User: Here are a thioesterase target and a minibinder. How does the starting design sit?

Target: MLKRLKEYATTAYQRTFKPMNLYFRMMRILLKCWFNKITQDAFKPTEVDFRVWPLDMDINIHMNNARYLSMMDLGRIHHMGKAGMLKQVFKNKWMPVVAKIDIRYIRPIGPFQKYTLKTEITNFDEKYFHMKQTFICKGHEVAVAHLKGLFLDKHGKKMTSEEILSYLPKTK

Starting binder: SEEEKKEELVDPLMYFFPRHMERLAERIYGSNEGLSEEEKRERYRKAARKLVDAYFEIAEKLQ

Backbone model:
């Protein structure tokens, strides 16, 4: 009886969350990055593959602009994970902040199309990491974003880029 | 163990995806309006735990 009630509650829970494809993408990325011990150079670009599903689209039957921003968040979390920074950011209570995003939408991404989100650090100065995120469909850039990001420490103070870089694993 | 992995993921979910956990909590439990910050944090943590449980159950069924 208790096992059967647990199974029923789990099935109802699954029906509630099944249309929310974004949450399972979050789990996929976090699970793989959190327990993954293999890292790469933070300045090496990273790529994550996705597919447009009906919940990603607006009434014009293409991926809506707010979803681009959500997918870009996932791409940056993935990038931090591949660089070996994810646990350090969490442990030290650093807050990643995006100060500016400039995004150009070149071509819409249609239903069920596969796309790759490429994320890379292009430059840094004392205050900011400069990043480029590119949506690629069938070998063509379909959206390109340029971002400025930084970290706040646990007290809310801005961290310098050099401080953050000093925590990177020695994998170069 | 799987149970240790599930428990370990709850707080990172909250930390890296706070707005998503807020929205998820609203879908599960209704409006977060009127809750204290501590009540919100607990509700979002409960939602994150439900998401973790659902993800691992679906992965288990698909193997």
């Amino acid at each position: 009886m208790l096992k059967r009630l647990k199974e029923y509650a789990t099935t109802a829970y699954q029906r509630t969350f099944k249309p929310m494809n974004l949450y399972f993408r979050m789990m996929r990325i976090l699970l793989k990055c959190w327990f993954n011990k293999i890292t790469q150079d933070a300045f090496k670009p990273t790529e994550v593959d996705f597919r447009v599903w009906p919940l990603d689209m607006d009434i014009n039957i293409h991926m809506n602009n707010a979803r681009y921003l959500s997918m870009m968040d996932l791409g940056r979390i993935h990038h931090m994970g591949k660089a070996g920074m994810l646990k350090q950011v969490f442990k030290n209570k650093w807050m990643p902040v995006v100060a500016k995003i400039d995004i150009r939408y070149i071509r819409p991404i249609g239903p069920f199309q596969k796309y790759t989100l490429k994320t890379e650090i292009t430059n840094f100065d004392e205050k900011y990491f400069h990043m480029k995120q590119t949506f690629i469909c069938k070998g063509h850039e379909v959206a390109v974003a340029h971002l400025k990001g930084l970290f706040l420490d646990k007290h809310g103070k801005k961290m310098t880029s050099e401080e953050i870089l000093s925590y990177l694993p020695k994998t170069k | 163990s799987e149970e240790e992995k599930k428990e370990e993921l709850v707080d990172p979910l909250m930390y890296f995806f706070p707005r998503h956990m807020e929205r998820l909590a609203e879908r599960i439990y209704g409006s977060n309006e009127g809750l204290s910050e501590e009540e919100k944090r607990e509700r979002y943590r409960k939602a994150a735990r439900k998401l973790v449980d659902a993800y691992f159950e679906i992965a288990e069924k698909l193997q």

Advisor: Its three helices cover a largely hydrophobic surface. Helix 1 runs along target L30, W34, F35 and F90, helix 2 meets target Y23, and helix 3 covers target F24, M27 and L31. All structures and binding effects here are computed, not measured. Each candidate is compared with the baseline, the best design so far.

User: Binder L13 rests on target M27 and L30. Is L13Q a predicted gain, loss or wash?

Advisor: A large loss, with no reliable binding pose. A polar amide probably suits this greasy patch poorly.

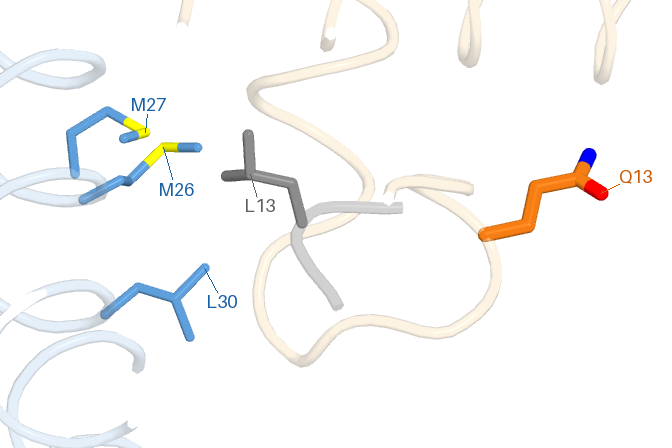
L13Q overlaid on the baseline pose near target M26, M27 and L30, with the old side chain gray, the new one orange and target residues blue. The close-ups each come from a single predicted structure, whose polar contacts are dashed; the text follows the consensus of the predictions, so the two can differ.

User: Binder Y55 contacts target F24, M27, R28 and L31. Is Y55W predicted to bind less well?

Advisor: Yes, less well. Tryptophan keeps those partners, but binder L51 trades target F24 for target F17. The larger ring may crowd its surroundings.

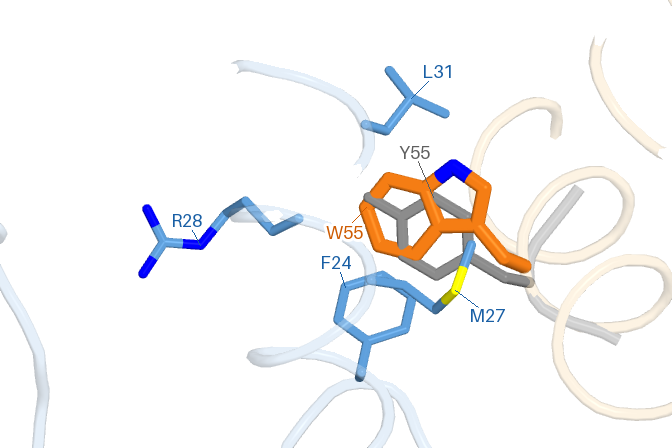
Y55W beside target F24, M27, R28 and L31.

User: Binder F17 touches target M26, L74 and I77, K50 has no steady partner, and L51 touches target Y23, F24 and M27. Is F17R+K50Y+L51V a poorer binder in the model?

Advisor: Yes, far poorer, with no dependable pose. Burying arginine among hydrophobic residues is a plausible cause, though the replacements aren't tested separately.

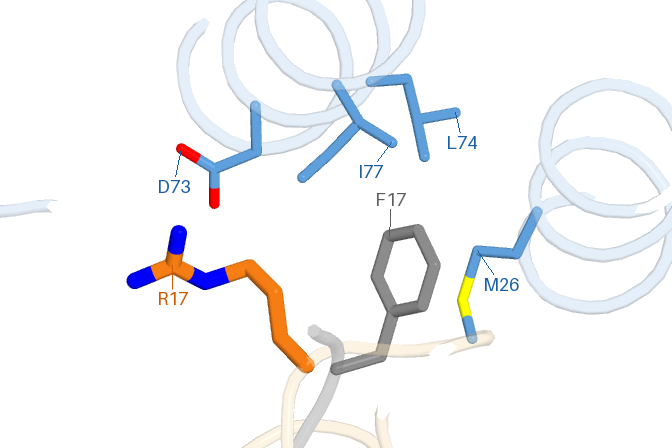
F17R overlaid on the baseline pose near target M26, L74 and I77.

User: Back at binder Y55, on the patch around target M27, is Y55F expected to engage more strongly?

Advisor: No, about as strongly, so the baseline stays. Phenylalanine keeps the same partners, suggesting the hydroxyl adds little.

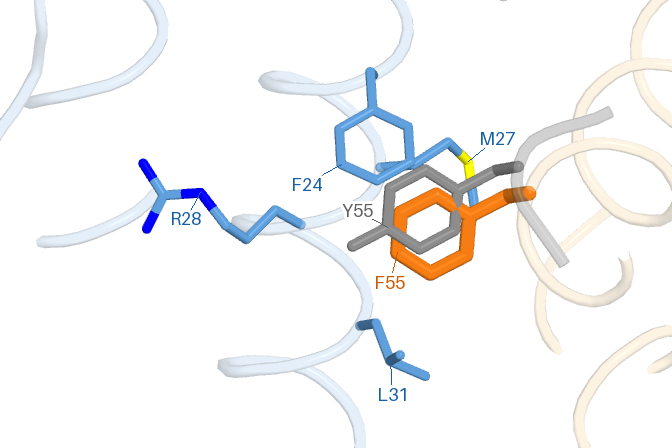
Y55F beside target F24, M27, R28 and L31.

User: Binder D11 lies against target F90. Where does D11P land in the predictions?

Advisor: Far below the baseline, without a settled pose. Proline lacks a backbone NH and, next to binder P12, may distort helix 1.

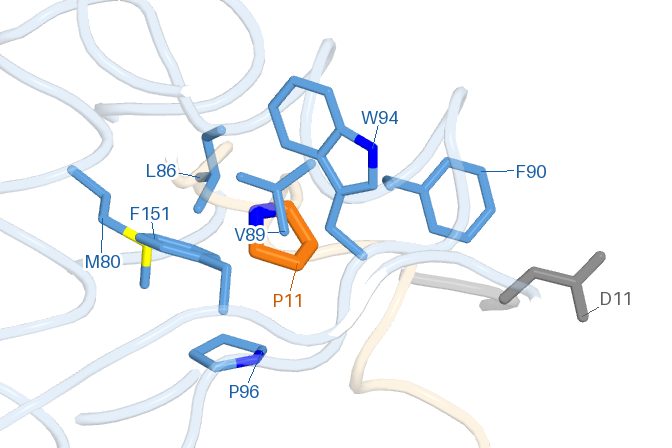
D11P overlaid on the baseline pose near target L86, V89 and F90.

User: Binder I28 makes no lasting target contact. Would I28M make predicted binding worse or better?

Advisor: Neither. Methionine finds no steady partner either, and I28 stays.

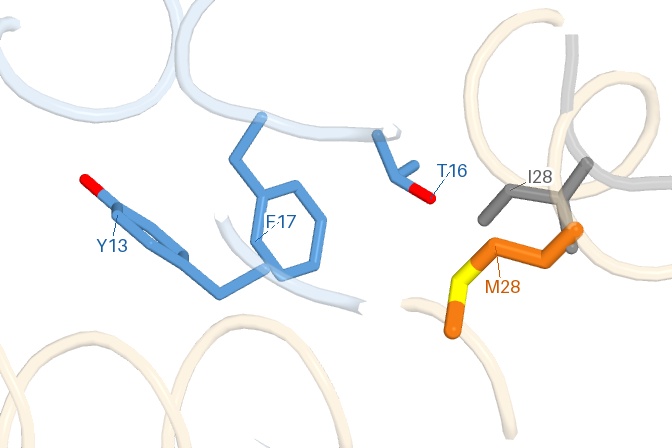
I28M with target Y13, T16 and F17.

User: Binder K5 leans on target F35. Quick check on K5M: predicted gain, loss or wash?

Advisor: A gain, and K5M joins the baseline. Methionine meets the same ring, which probably prefers a flexible, uncharged neighbor.

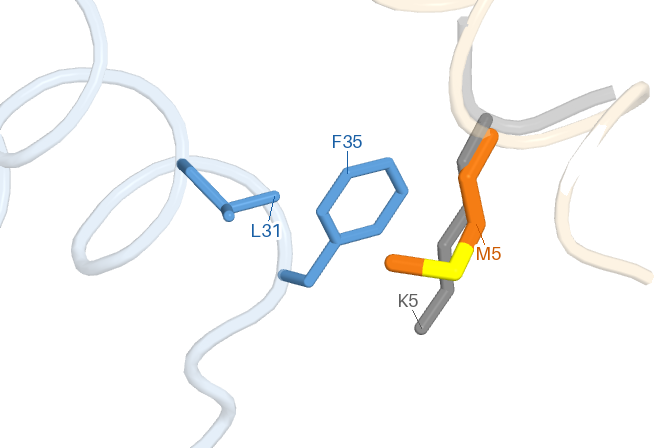
K5M beside target L31 and F35.

User: Binder H20 now contacts target Y23 and M26, while R27 grazes target R15, T16 and Y23. Does H20W+R27E bind less well in the model?

Advisor: No, better, and both carry forward. W20 also reaches target L22, S70 and L74, while E27 only brushes target Y23. Binder L13 and M21 gain target M26, and binder I58 gains target Y13. The broad indole plausibly fills a hydrophobic recess, but either replacement could contribute.

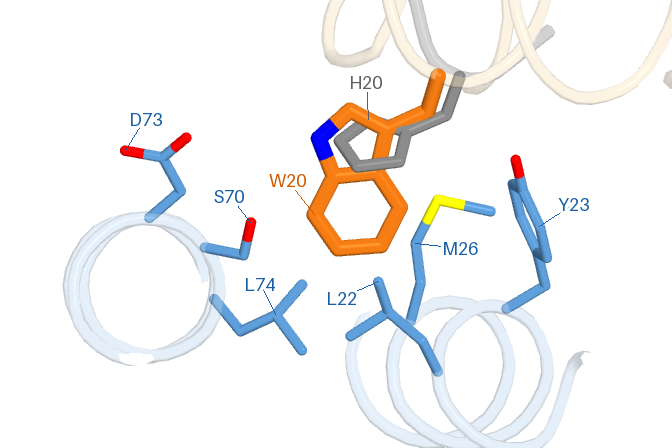
H20W among target L22, Y23, M26, S70 and L74.

User: Binder D11 touches target F90, and L24 touches target Y23, with a backbone hydrogen bond too. Is D11N+L24V predicted to be a poorer binder?

Advisor: Yes, poorer. Both keep their partners, but that hydrogen bond goes, as does binder I58's contact with target Y13. Valine, less comfortable in helices, may be responsible.

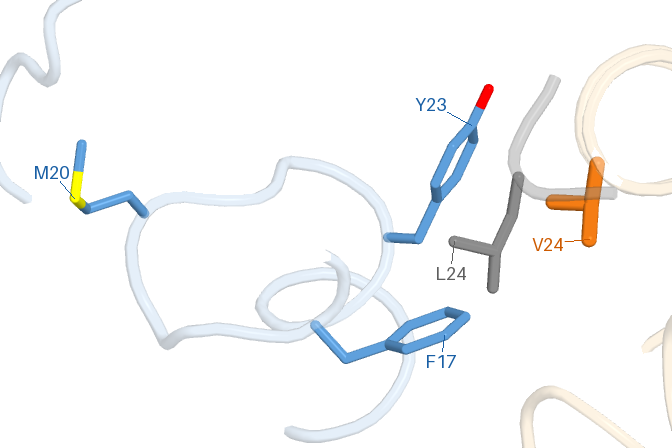
L24V near target F17, M20 and Y23.

User: Binder E27 only skims target Y23. Will E27I strengthen predicted binding?

Advisor: No, it weakens it greatly. Isoleucine meets target P19, and binder I58 loses target Y13. This edge may prefer a long polar side chain, though the contacts don't explain so large a drop.

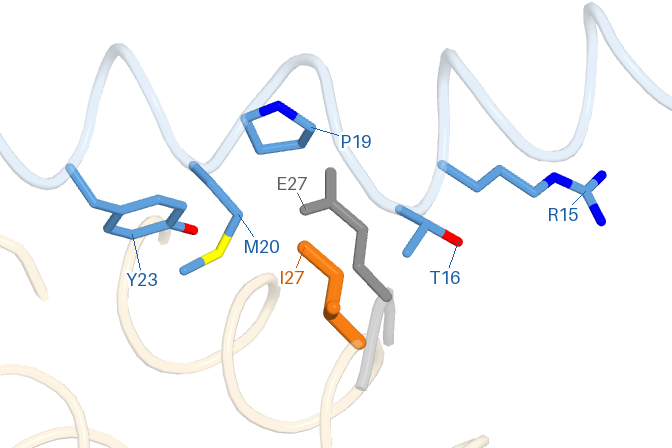
E27I near target P19, M20 and Y23.

User: Binder R23 grazes target Y23, L51 contacts target F17, Y23, F24 and M27, and Y55 covers target F24, M27, R28 and L31. Where is R23E+L51W+Y55I predicted to land?

Advisor: Far below the baseline, with no trustworthy pose. Adding bulk at 51 while removing the ring at 55 may spoil helix 3's fit, and the charge reversal could matter too.

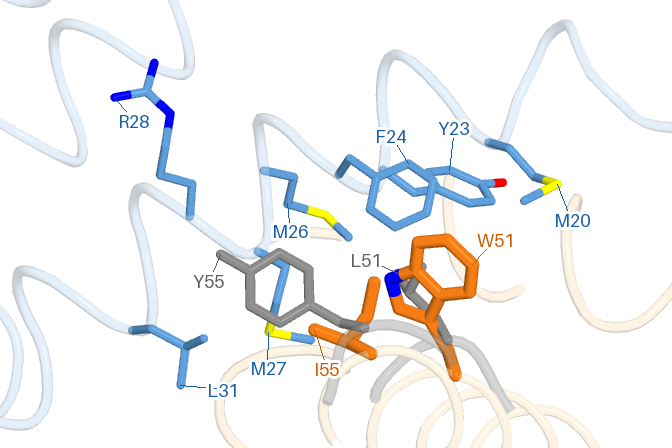
L51W and Y55I near target Y23, F24, M27 and L31.

User: Binder M5 touches target F35. Binder Y15 lies on target F90 and K93, hydrogen bonding to the backbone of target K93 and W94. Would M5Y+Y15M be worse or better in the model?

Advisor: Worse. Y5 keeps target F35, and M15 adds target V89 but loses the hydrogen bonds. That missing anchor is a likely cost, though it isn't isolated.

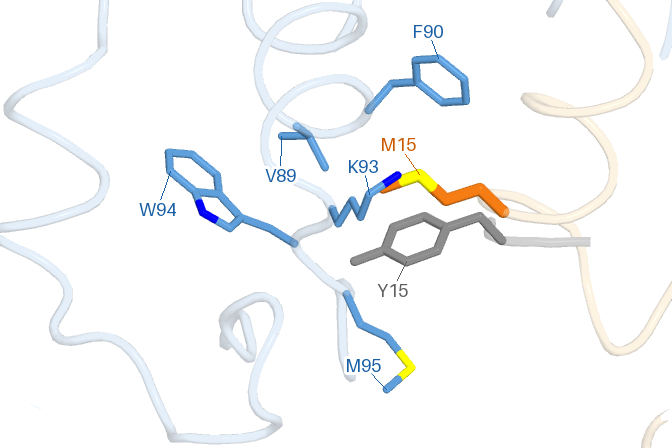
Y15M beside target V89, F90, K93 and W94.

User: Binder P12 touches target W34, R23 skims target Y23, and A54 meets target Y13 and F17. Is P12D+R23K+A54L a predicted gain, loss or wash?

Advisor: A large loss, leaving the pose uncertain. Aspartate puts charge against an aromatic surface and leucine may overfill alanine's space, so either could be at fault.

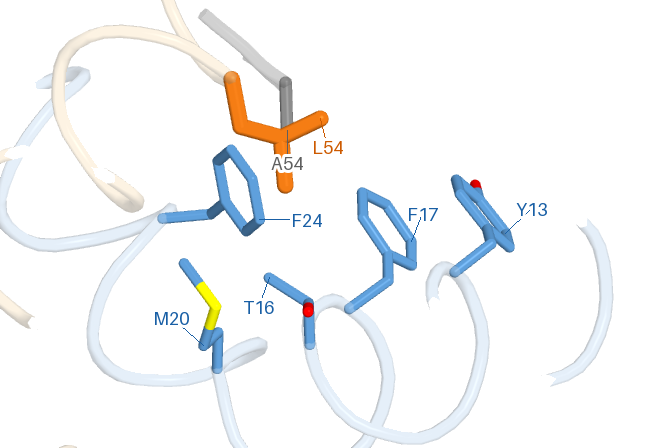
A54L near target Y13, F17 and F24.

User: Binder Y15 grips the backbone of target K93 and W94, and binder F17 contacts target M26, L74 and I77. Is Y15R+F17M expected to bind less well?

Advisor: Yes, much less well. R15 hydrogen bonds to target F90's backbone instead, and M17 loses target L74. Binder W20 gains a hydrogen bond to target D73, apparently too little to offset losing the rings.

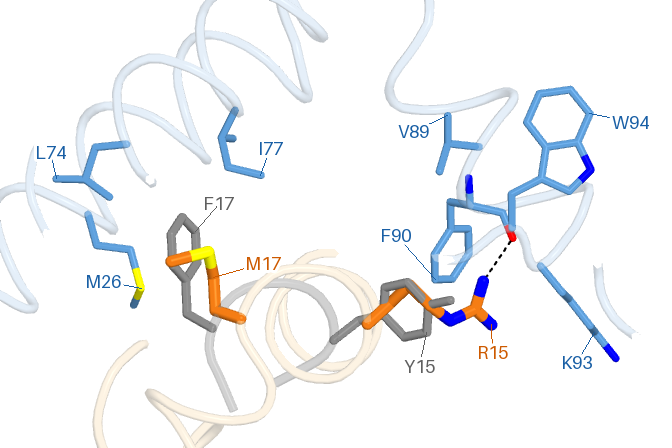
Y15R and F17M with target M26, L74, I77, F90 and K93.

User: Binder P12 touches target W34, L13 touches target M26, M27 and L30, and F17 reaches target M26, L74 and I77. Is P12L+L13M+F17M a poorer binder, as modelled?

Advisor: Yes, poorer. L12 adds target F90, but M13 loses target L30 and M17 loses target L74. Binder L9 also leaves target W34 and F35 for M27, suggesting helix 1 sits less snugly.

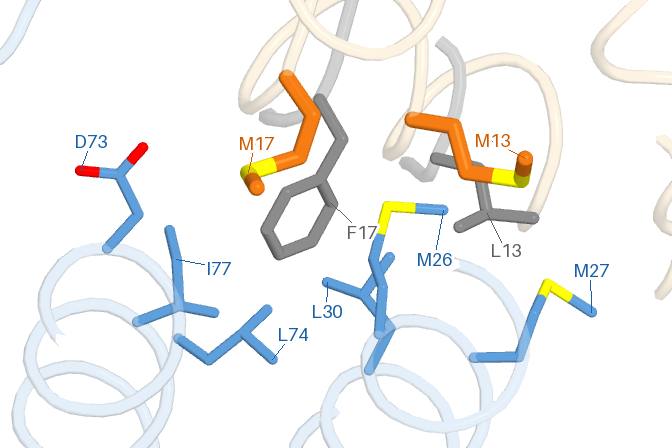
F17M and L13M near target M26, M27, L30 and L74.

User: Binder F17 and W20 share target M26 and L74, among other partners, and I58 touches target Y13 and F24. Will F17L+W20P+I58A engage more strongly in the model?

Advisor: No, less strongly. The pose shifts, L17 loses target L74, P20 keeps only target M26, and A58 keeps only target F24. Removing both rings probably leaves their recess underfilled.

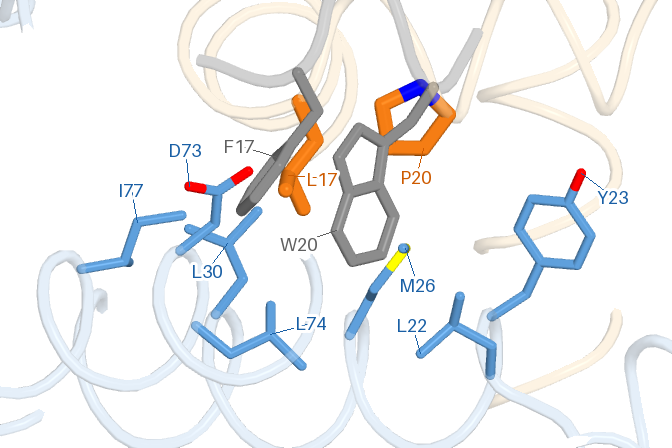
W20P and F17L near target L22, Y23, M26, L74 and I77.

User: Binder L13 contacts target M26, M27 and L30, I58 contacts target Y13 and F24, and E60 has no steady partner. Where does L13A+I58A+E60K land in the predictions?

Advisor: Above the baseline, and all three are kept. A13 just brushes target M26 and L30, A58 retains target F24, and K60 has no steady partner. Binder A54 gains target F24. Smaller side chains may let the helices settle closer, but no replacement can be credited alone.

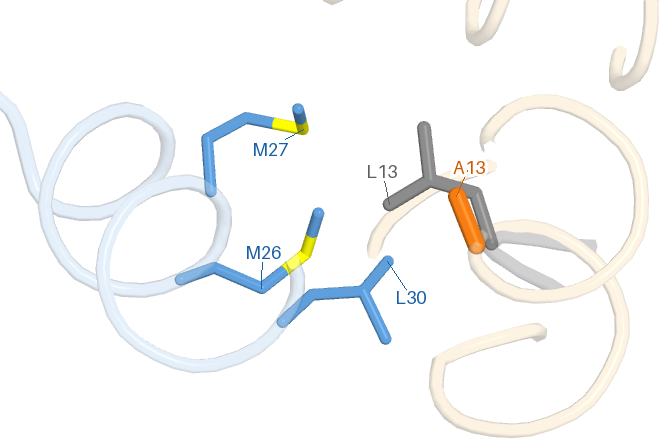
L13A beside target M26, M27 and L30.

User: Which design is best overall?

Advisor: The one carrying K5M+L13A+H20W+R27E+I58A+E60K. Its predicted binding is far better than the start's, and its modelled interface is confident, with binder E27 now hydrogen bonding to target Y23.

Final binder: SEEEMKEELVDPAMYFFPRWMERLAEEIYGSNEGLSEEEKRERYRKAARKLVDAYFEAAKKLQ

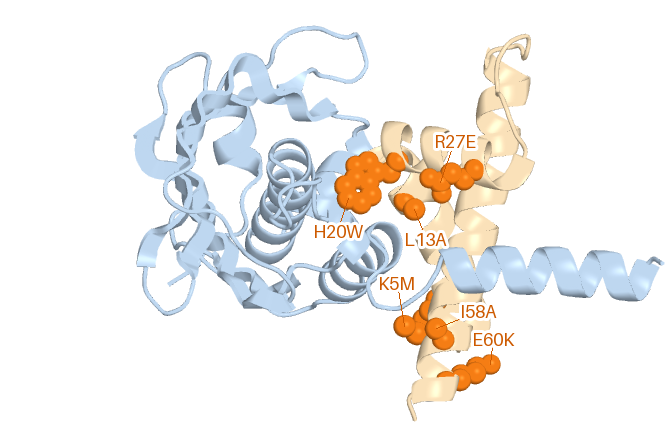
The final complex, with the target pale blue, the binder pale orange and side chains that differ from the start as orange spheres.

User: What does this target want from a binder?

Advisor: The predictions favor well-fitted hydrophobic coverage with a few polar anchors. Along helix 1, binder M5, L9 and P12 cover target L30, W34 and F35, while E8 hydrogen bonds to target W34. Binder Y15 anchors the backbone of target K93 and W94, and F16 covers target I77, L86, V89 and F90.

They also favor aromatic binder residues F17 and W20 around target M26 and L74, with L24 and a polar E27 beside target Y23. Over target F24 and M27, the binder does well with leucine at 51 and tyrosine or phenylalanine at 55. Alanine is accommodated at 13, 54 and 58.

The modelled results argue against glutamine at binder position 13, proline at 11, isoleucine at 27 and tryptophan at 55. Less certainly, because those replacements come in combinations, they also argue against removing the rings at 15, 17 and 20, adding charge at 12 or 17, or adding bulk at 51 and 54.